# Mutations in a minibinder modelled against an actinomycete LysR family regulator

The target was a LysR family transcriptional regulator from Actinomycetes, possibly a single domain of the protein.

Target sequence: MTPELRHLRYFVAVAEHLSFTVAARELHIAQQSLSQQIAALEHALGARLFDRDTRGTRLTEVGRVFLPEARAVLTHADAALETARRAVRGEVGRLRVAFLVSTANYTMPPLVRAFRERYPDVELLAEAVAIADLVAGLREDRYDAAFTRPPL

Starting binder sequence: RRRDPTRFWLIAPENSPRSKLFANPIAELLRLFIEVFVEDEEETEELLERLEKARVVDGLRIFEVEVDR

Modelled complex:
Amino acid sequence: MTPELRHLRYFVAVAEHLSFTVAARELHIAQQSLSQQIAALEHALGARLFDRDTRGTRLTEVGRVFLPEARAVLTHADAALETARRAVRGEVGRLRVAFLVSTANYTMPPLVRAFRERYPDVELLAEAVAIADLVAGLREDRYDAAFTRPPL
Amino acid sequence: RRRDPTRFWLIAPENSPRSKLFANPIAELLRLFIEVFVEDEEETEELLERLEKARVVDGLRIFEVEVDR
């Protein structure tokens, strides 16, 4: 069985509450289902993540080592989804802009400053280039746009 | 004339591949150029109309802007 993100969420919930009953209530699932999913995760890892005794539930050494990694995976998954949603709205991405080297001192700094203020989550790649590289770069899809002076 | 105008070209591929990931990036670049170097601002629709009417040479859309410096 390949672990899924839900198995990591369940593990983290049990680890944070140190109680299957409390974690199941917070997750809105049956305690038996939570216990079964944790057992499946433990089987896939080849190790127990929790110990139970008369004093309650605690993490094993493997569980203690795994917890920060499980949290990191969940954080990255959430961030990836948010990045995709922002890209749909046009707020993230990458824009490559070439500036003619002979006028870049005049044009590039104020435009880059204004763009980064307006679109802080867009990766703006700005380069001062010679005219031959500017035209070639646009045609070869190395730049998305360019500022230059007439004529080419 | 107050000052000698300086002419600049904003050039982009006619069908920019960036349209799927960053809506109207050329219009936003043009808007910022006008805001930074020209005292007059244009509505987004007016900018898009000017971009659609821009000269196309060898698959490159060329938009000329006159700067009042």

All structures and binding outcomes described here were computed, not measured.

## 1. L29Y

L29, in the binder's first helix, packed against target L95, V97, F115 and F147. With L29Y the modelled interaction got weaker, and the starting design remained the baseline. The tyrosine hydrogen-bonded to the backbone of target G90 and reached Y119 and V122, but left V97 and F147. The new bond probably did not compensate for a poorer fit among these hydrophobic residues.

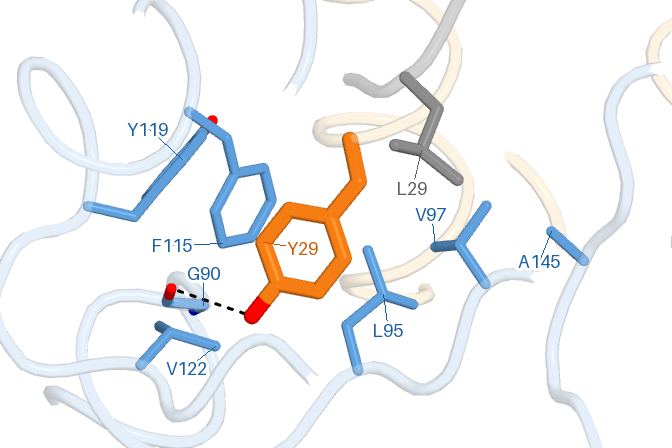
L29Y near target G90, L95, V97 and F115, with the old side chain in gray, the new one in orange and target residues in blue. In every panel, a dashed line is a polar contact in that particular model; the text follows the consensus of the predictions, so the two can differ.

## 2. P13L and F22I

Binder P13, in the first strand, touched target L138, while F22, in the helix, lay against target G90 and V122. Together, P13L and F22I were predicted to be harmless but no improvement, and were not retained. L13 added target R139, and I22 shifted to target L95 and D144. Gains and losses in packing may have balanced.

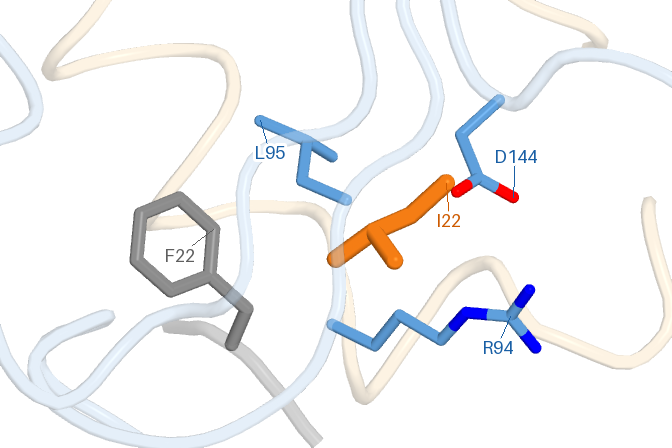
F22I with target R94, L95 and D144, the old binder superposed on the new pose.

## 3. V36I

V36, farther along the binder helix, contacted target P110. V36I was expected to enhance affinity, and this variant became the baseline. Isoleucine kept P110 and also reached target L111, so its extra carbon plausibly filled space against the hydrophobic target helix. Elsewhere, binder L21 met target V88, and binder P25 met target F115 and Y119.

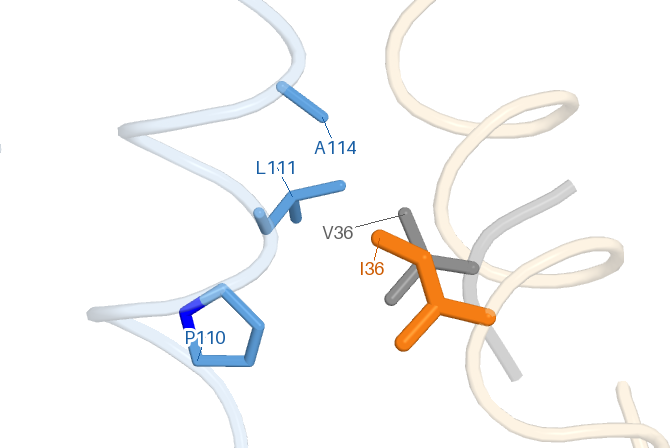
V36I beside target P110, L111 and A114.

## 4. R3G

R3, in the binder's N-terminal loop, had no persistent contact with the target. R3G left predicted affinity essentially unchanged and was not carried forward. Glycine made no steady contact either, consistent with a position outside the interface.

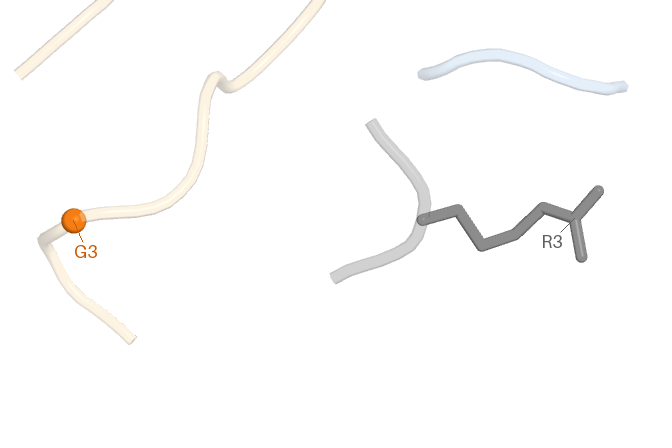
R3G, with the old binder superposed on the new pose and no target residue close enough to show.

## 5. W9Y and I26N

Binder strand residue W9 formed a backbone hydrogen bond with target T148 and packed on P150 and L152. In the binder helix, I26 touched target A145. The combination of W9Y and I26N was computed to be strongly unfavorable and was discarded. Y9 kept the backbone bond and packed on T148 and P150, though not L152, while N26 had no lasting target contact. Placing a polar amide at a hydrophobic position may have been costly, but the mutations were not tested separately.

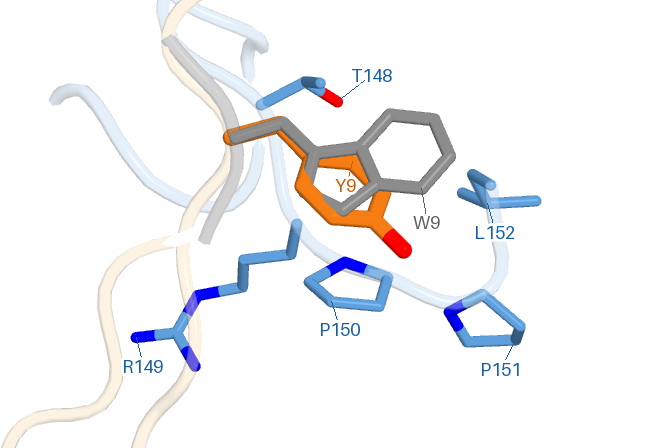
W9Y alongside target T148, P150 and L152.

## 6. E28L and L30R

In the binder helix, E28 formed a salt bridge with target R118 and packed on Y119, whereas L30 only grazed target F147. E28L with L30R was expected to reduce affinity, so the baseline stood. L28 packed on target F115, R118 and Y119 but could not form the salt bridge, and R30 made no steady contact. Either the lost charge pair or disturbed packing around position 30 could have been responsible.

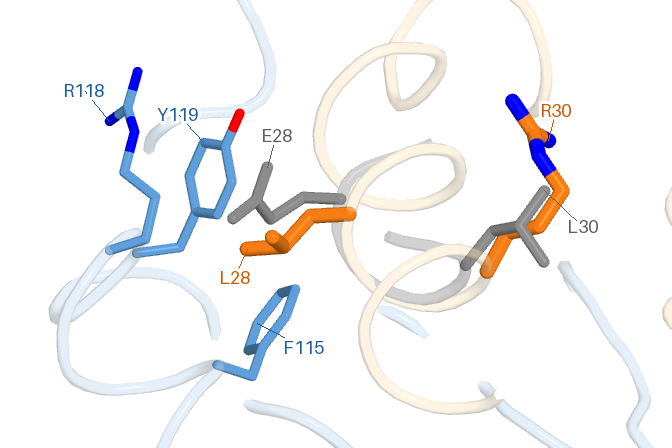
E28L and L30R with target F115, R118 and Y119.

## 7. I11V and F33V

Binder strand residue I11 packed on target L138, T148 and L152 and shared a backbone hydrogen bond with A146. F33, in the binder helix, contacted target T107, L111 and F147. The modelled interaction became much weaker with I11V and F33V, and neither was kept. V11 held the backbone bond but lost T148 and L152, and V33 lost T107. Shrinking both side chains probably left the interface underfilled.

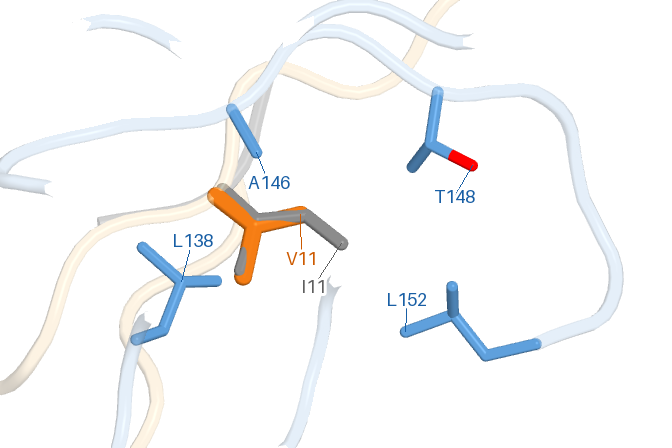
I11V among target L138, A146, T148 and L152.

## 8. I11L and R18I

I11L altered the binder residue lying against target L138, T148 and L152. R18I replaced a helix arginine that formed a salt bridge with target D144 and a hydrogen bond to the R94 backbone, despite sitting near the like-charged R96. The pair was predicted to be harmful and was dropped. L11 preserved the isoleucine's contacts, whereas I18 had no stable partner. This pointed to the lost polar interactions, although an effect of leucine's different shape could not be excluded.

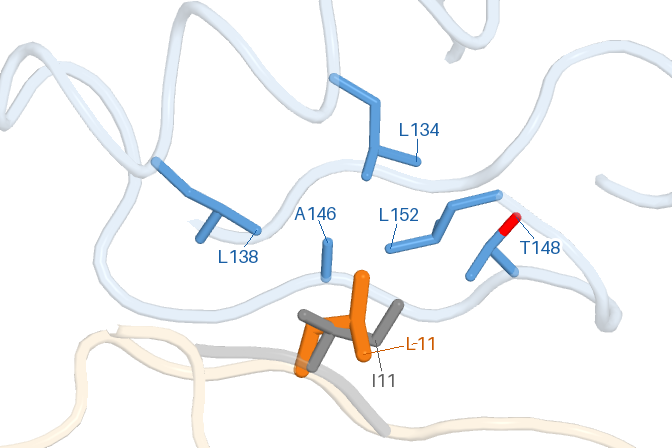
I11L with target L138, A146, T148 and L152, the old binder overlaid on the new pose.

## 9. L10W and I11D

Binder L10 packed on target F147, next to where I11 paired with target A146. Introducing L10W and I11D was expected to reduce affinity sharply, and the baseline was unchanged. W10 lay on target A145 instead, and D11 lost the backbone bond and packing, only brushing target D144. Binder F8 also left target T103, T107 and R149. A bulky ring beside a charge in a hydrophobic site probably displaced the strand.

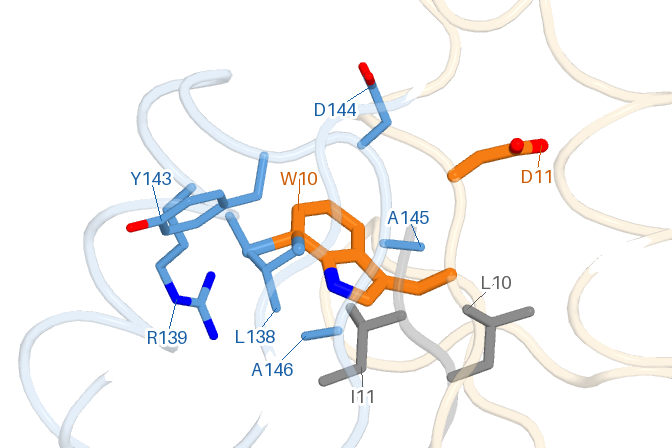
L10W and I11D near target L138, D144, A145 and A146, the old binder overlaid on the new pose.

## 10. I11S and F33Y

I11S replaced the binder side chain that contacted target L138, T148 and L152, and F33Y added a hydroxyl to the ring facing target T107, L111 and F147. This variant was computed to be unfavorable and was set aside. Y33 kept those partners, but S11 lost the A146 backbone bond and made only marginal contact with target L138 and D144. Small, polar serine likely anchored the strand poorly, though the tyrosine may also have contributed.

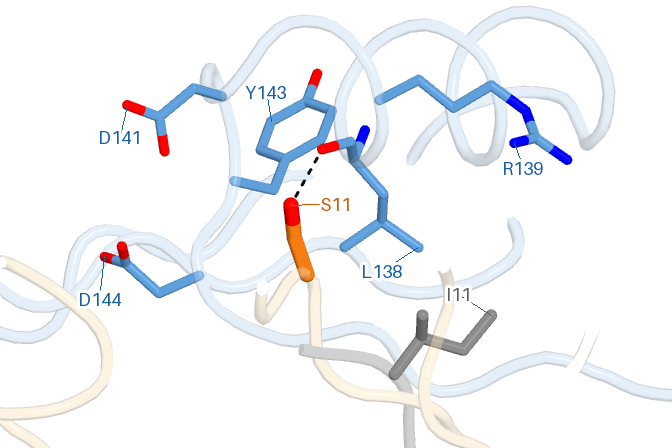
I11S near target L138, R139 and D144, with the old binder superposed on the new pose.

## 11. P13F and F33Y

Binder P13 rested on target L138, and F33 on target T107, L111 and F147. Combining P13F with F33Y weakened the modelled interaction, and the baseline was retained. Both new residues kept the same partners, so the contacts did not explain the result. Burial of the tyrosine hydroxyl was one possible cost, consistent with both variants containing F33Y.

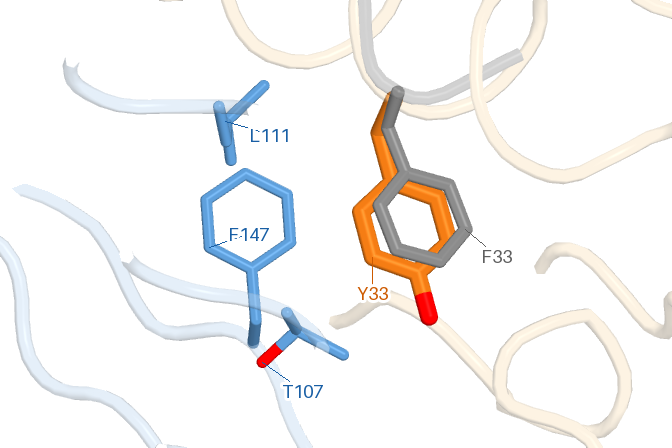
F33Y facing target T107, L111 and F147.

## 12. R3K and L32A

Binder R3 lay away from the interface, while helix residue L32 packed on target A114 and F115. R3K with L32A was predicted to be very harmful and was not adopted. K3 stayed out of contact, and A32 lost both partners, barely reaching target L111 and R118. Since position 3 had tolerated glycine, removal of the leucine's hydrophobic bulk was the likelier cause.

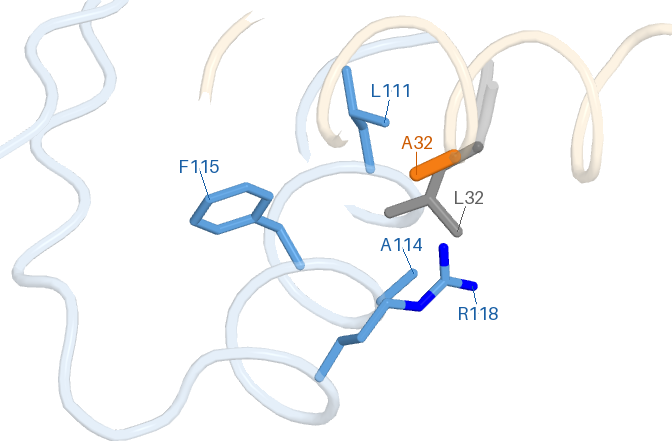
L32A opposite target L111, A114, F115 and R118.

## 13. W9Y and P25A

Binder W9 paired with the backbone of target T148 and touched P150 and L152. P25, in the binder helix, contacted target G90, F115 and Y119. The modelled interaction got stronger with W9Y and P25A, which were both carried into a new baseline. Y9 retained the tryptophan's contacts and added packing on T148. A25 touched only F115, while binder L29 regained target V97 and binder F22 met target G93.

Alanine suits a helix better than proline and may have let it settle against the target, but neither mutation could be credited alone. The result did suggest that I26N, rather than W9Y, caused the predicted loss in variant 5.

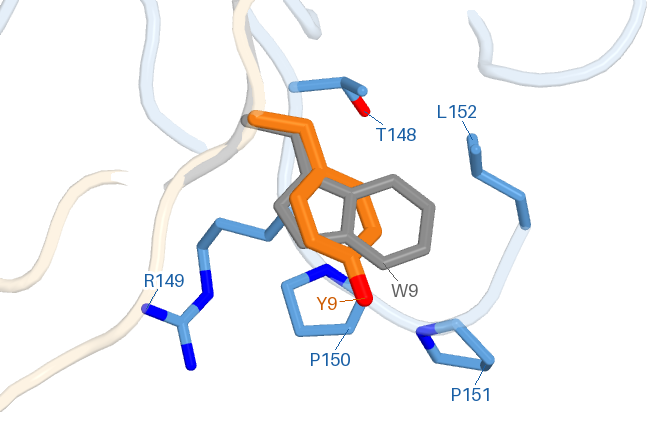
W9Y with target T148, P150 and L152.

## 14. T6V and I11A

In the binder strand, T6 lightly touched target R149, and I11 packed on target L138, T148 and L152. T6V with I11A was expected to reduce affinity, so neither was retained. V6 packed on R149, but A11 kept only its backbone bond with target A146. The added contact probably could not offset the missing isoleucine side chain.

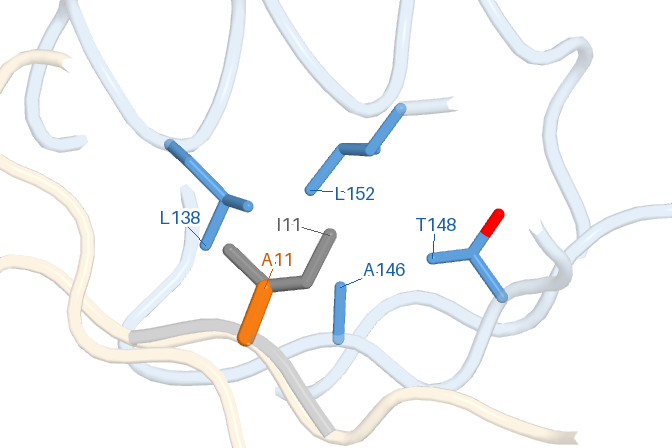
I11A near target L138, A146, T148 and L152.

## 15. Y9R

Binder Y9 lay against target T148, P150 and L152. Y9R was computed to be unfavorable, leaving tyrosine in the baseline. Arginine maintained the T148 backbone bond and the packing on T148 and P150, but lost L152. A flat aromatic ring likely suited this largely nonpolar surface better than a flexible, charged chain.

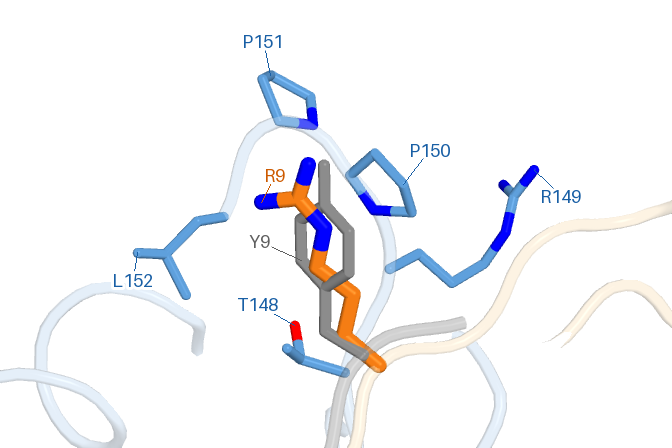
Y9R beside target T148, P150 and L152.

## 16. L60M

L60, in the binder's second strand, packed on target R139. The modelled interaction was about as strong with L60M, which was not kept. Methionine also reached target L138, while binder F33 lost target T107. Either flexible or branched hydrophobic chains appeared to fit at position 60.

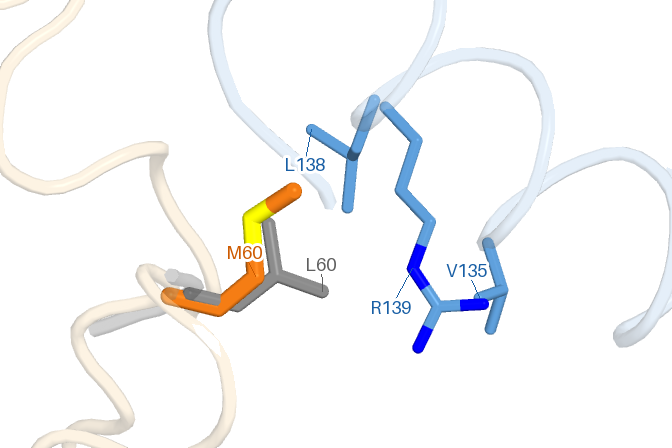
L60M near target V135, L138 and R139.

## Final design and the target's preferences

The best design was variant 13, carrying W9Y, P25A and V36I. It was expected to have much higher affinity than the starting design, and its interface was predicted with confidence.

Final binder sequence: RRRDPTRFYLIAPENSPRSKLFANAIAELLRLFIEIFVEDEEETEELLERLEKARVVDGLRIFEVEVDR

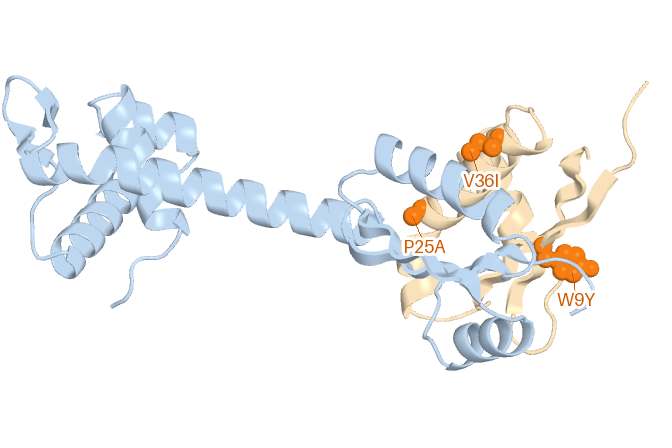
The final complex, with the target in pale blue, the binder in pale orange and side chains that differ from the start as orange spheres.

The predictions favored a binder strand paired with the target's strand, through backbone bonds from position 9 to T148 and from position 11 to A146. Position 9 suited an aromatic ring over target P150 and L152. Position 11 suited isoleucine against target L138, T148 and L152, although every replacement there came with another mutation. Binder F8 and L10 supplied further packing.

Along the binder helix, the models favored hydrophobic L29, L32, F33 and I36 against target P110, L111, A114, F115 and F147, and the best design had alanine at position 25. Charge pairs flanked this core, joining binder R18, E28 and D58 to target D144, R118 and R139, respectively. Binder positions 3 and 60 tolerated change.

The predictions disfavored variants with smaller side chains at binder positions 11, 32 or 33, polar or charged ones at 11 or 26, arginine at 9, tyrosine at 29 or 33, or hydrophobic replacements for the salt-bridging residues at 18 and 28.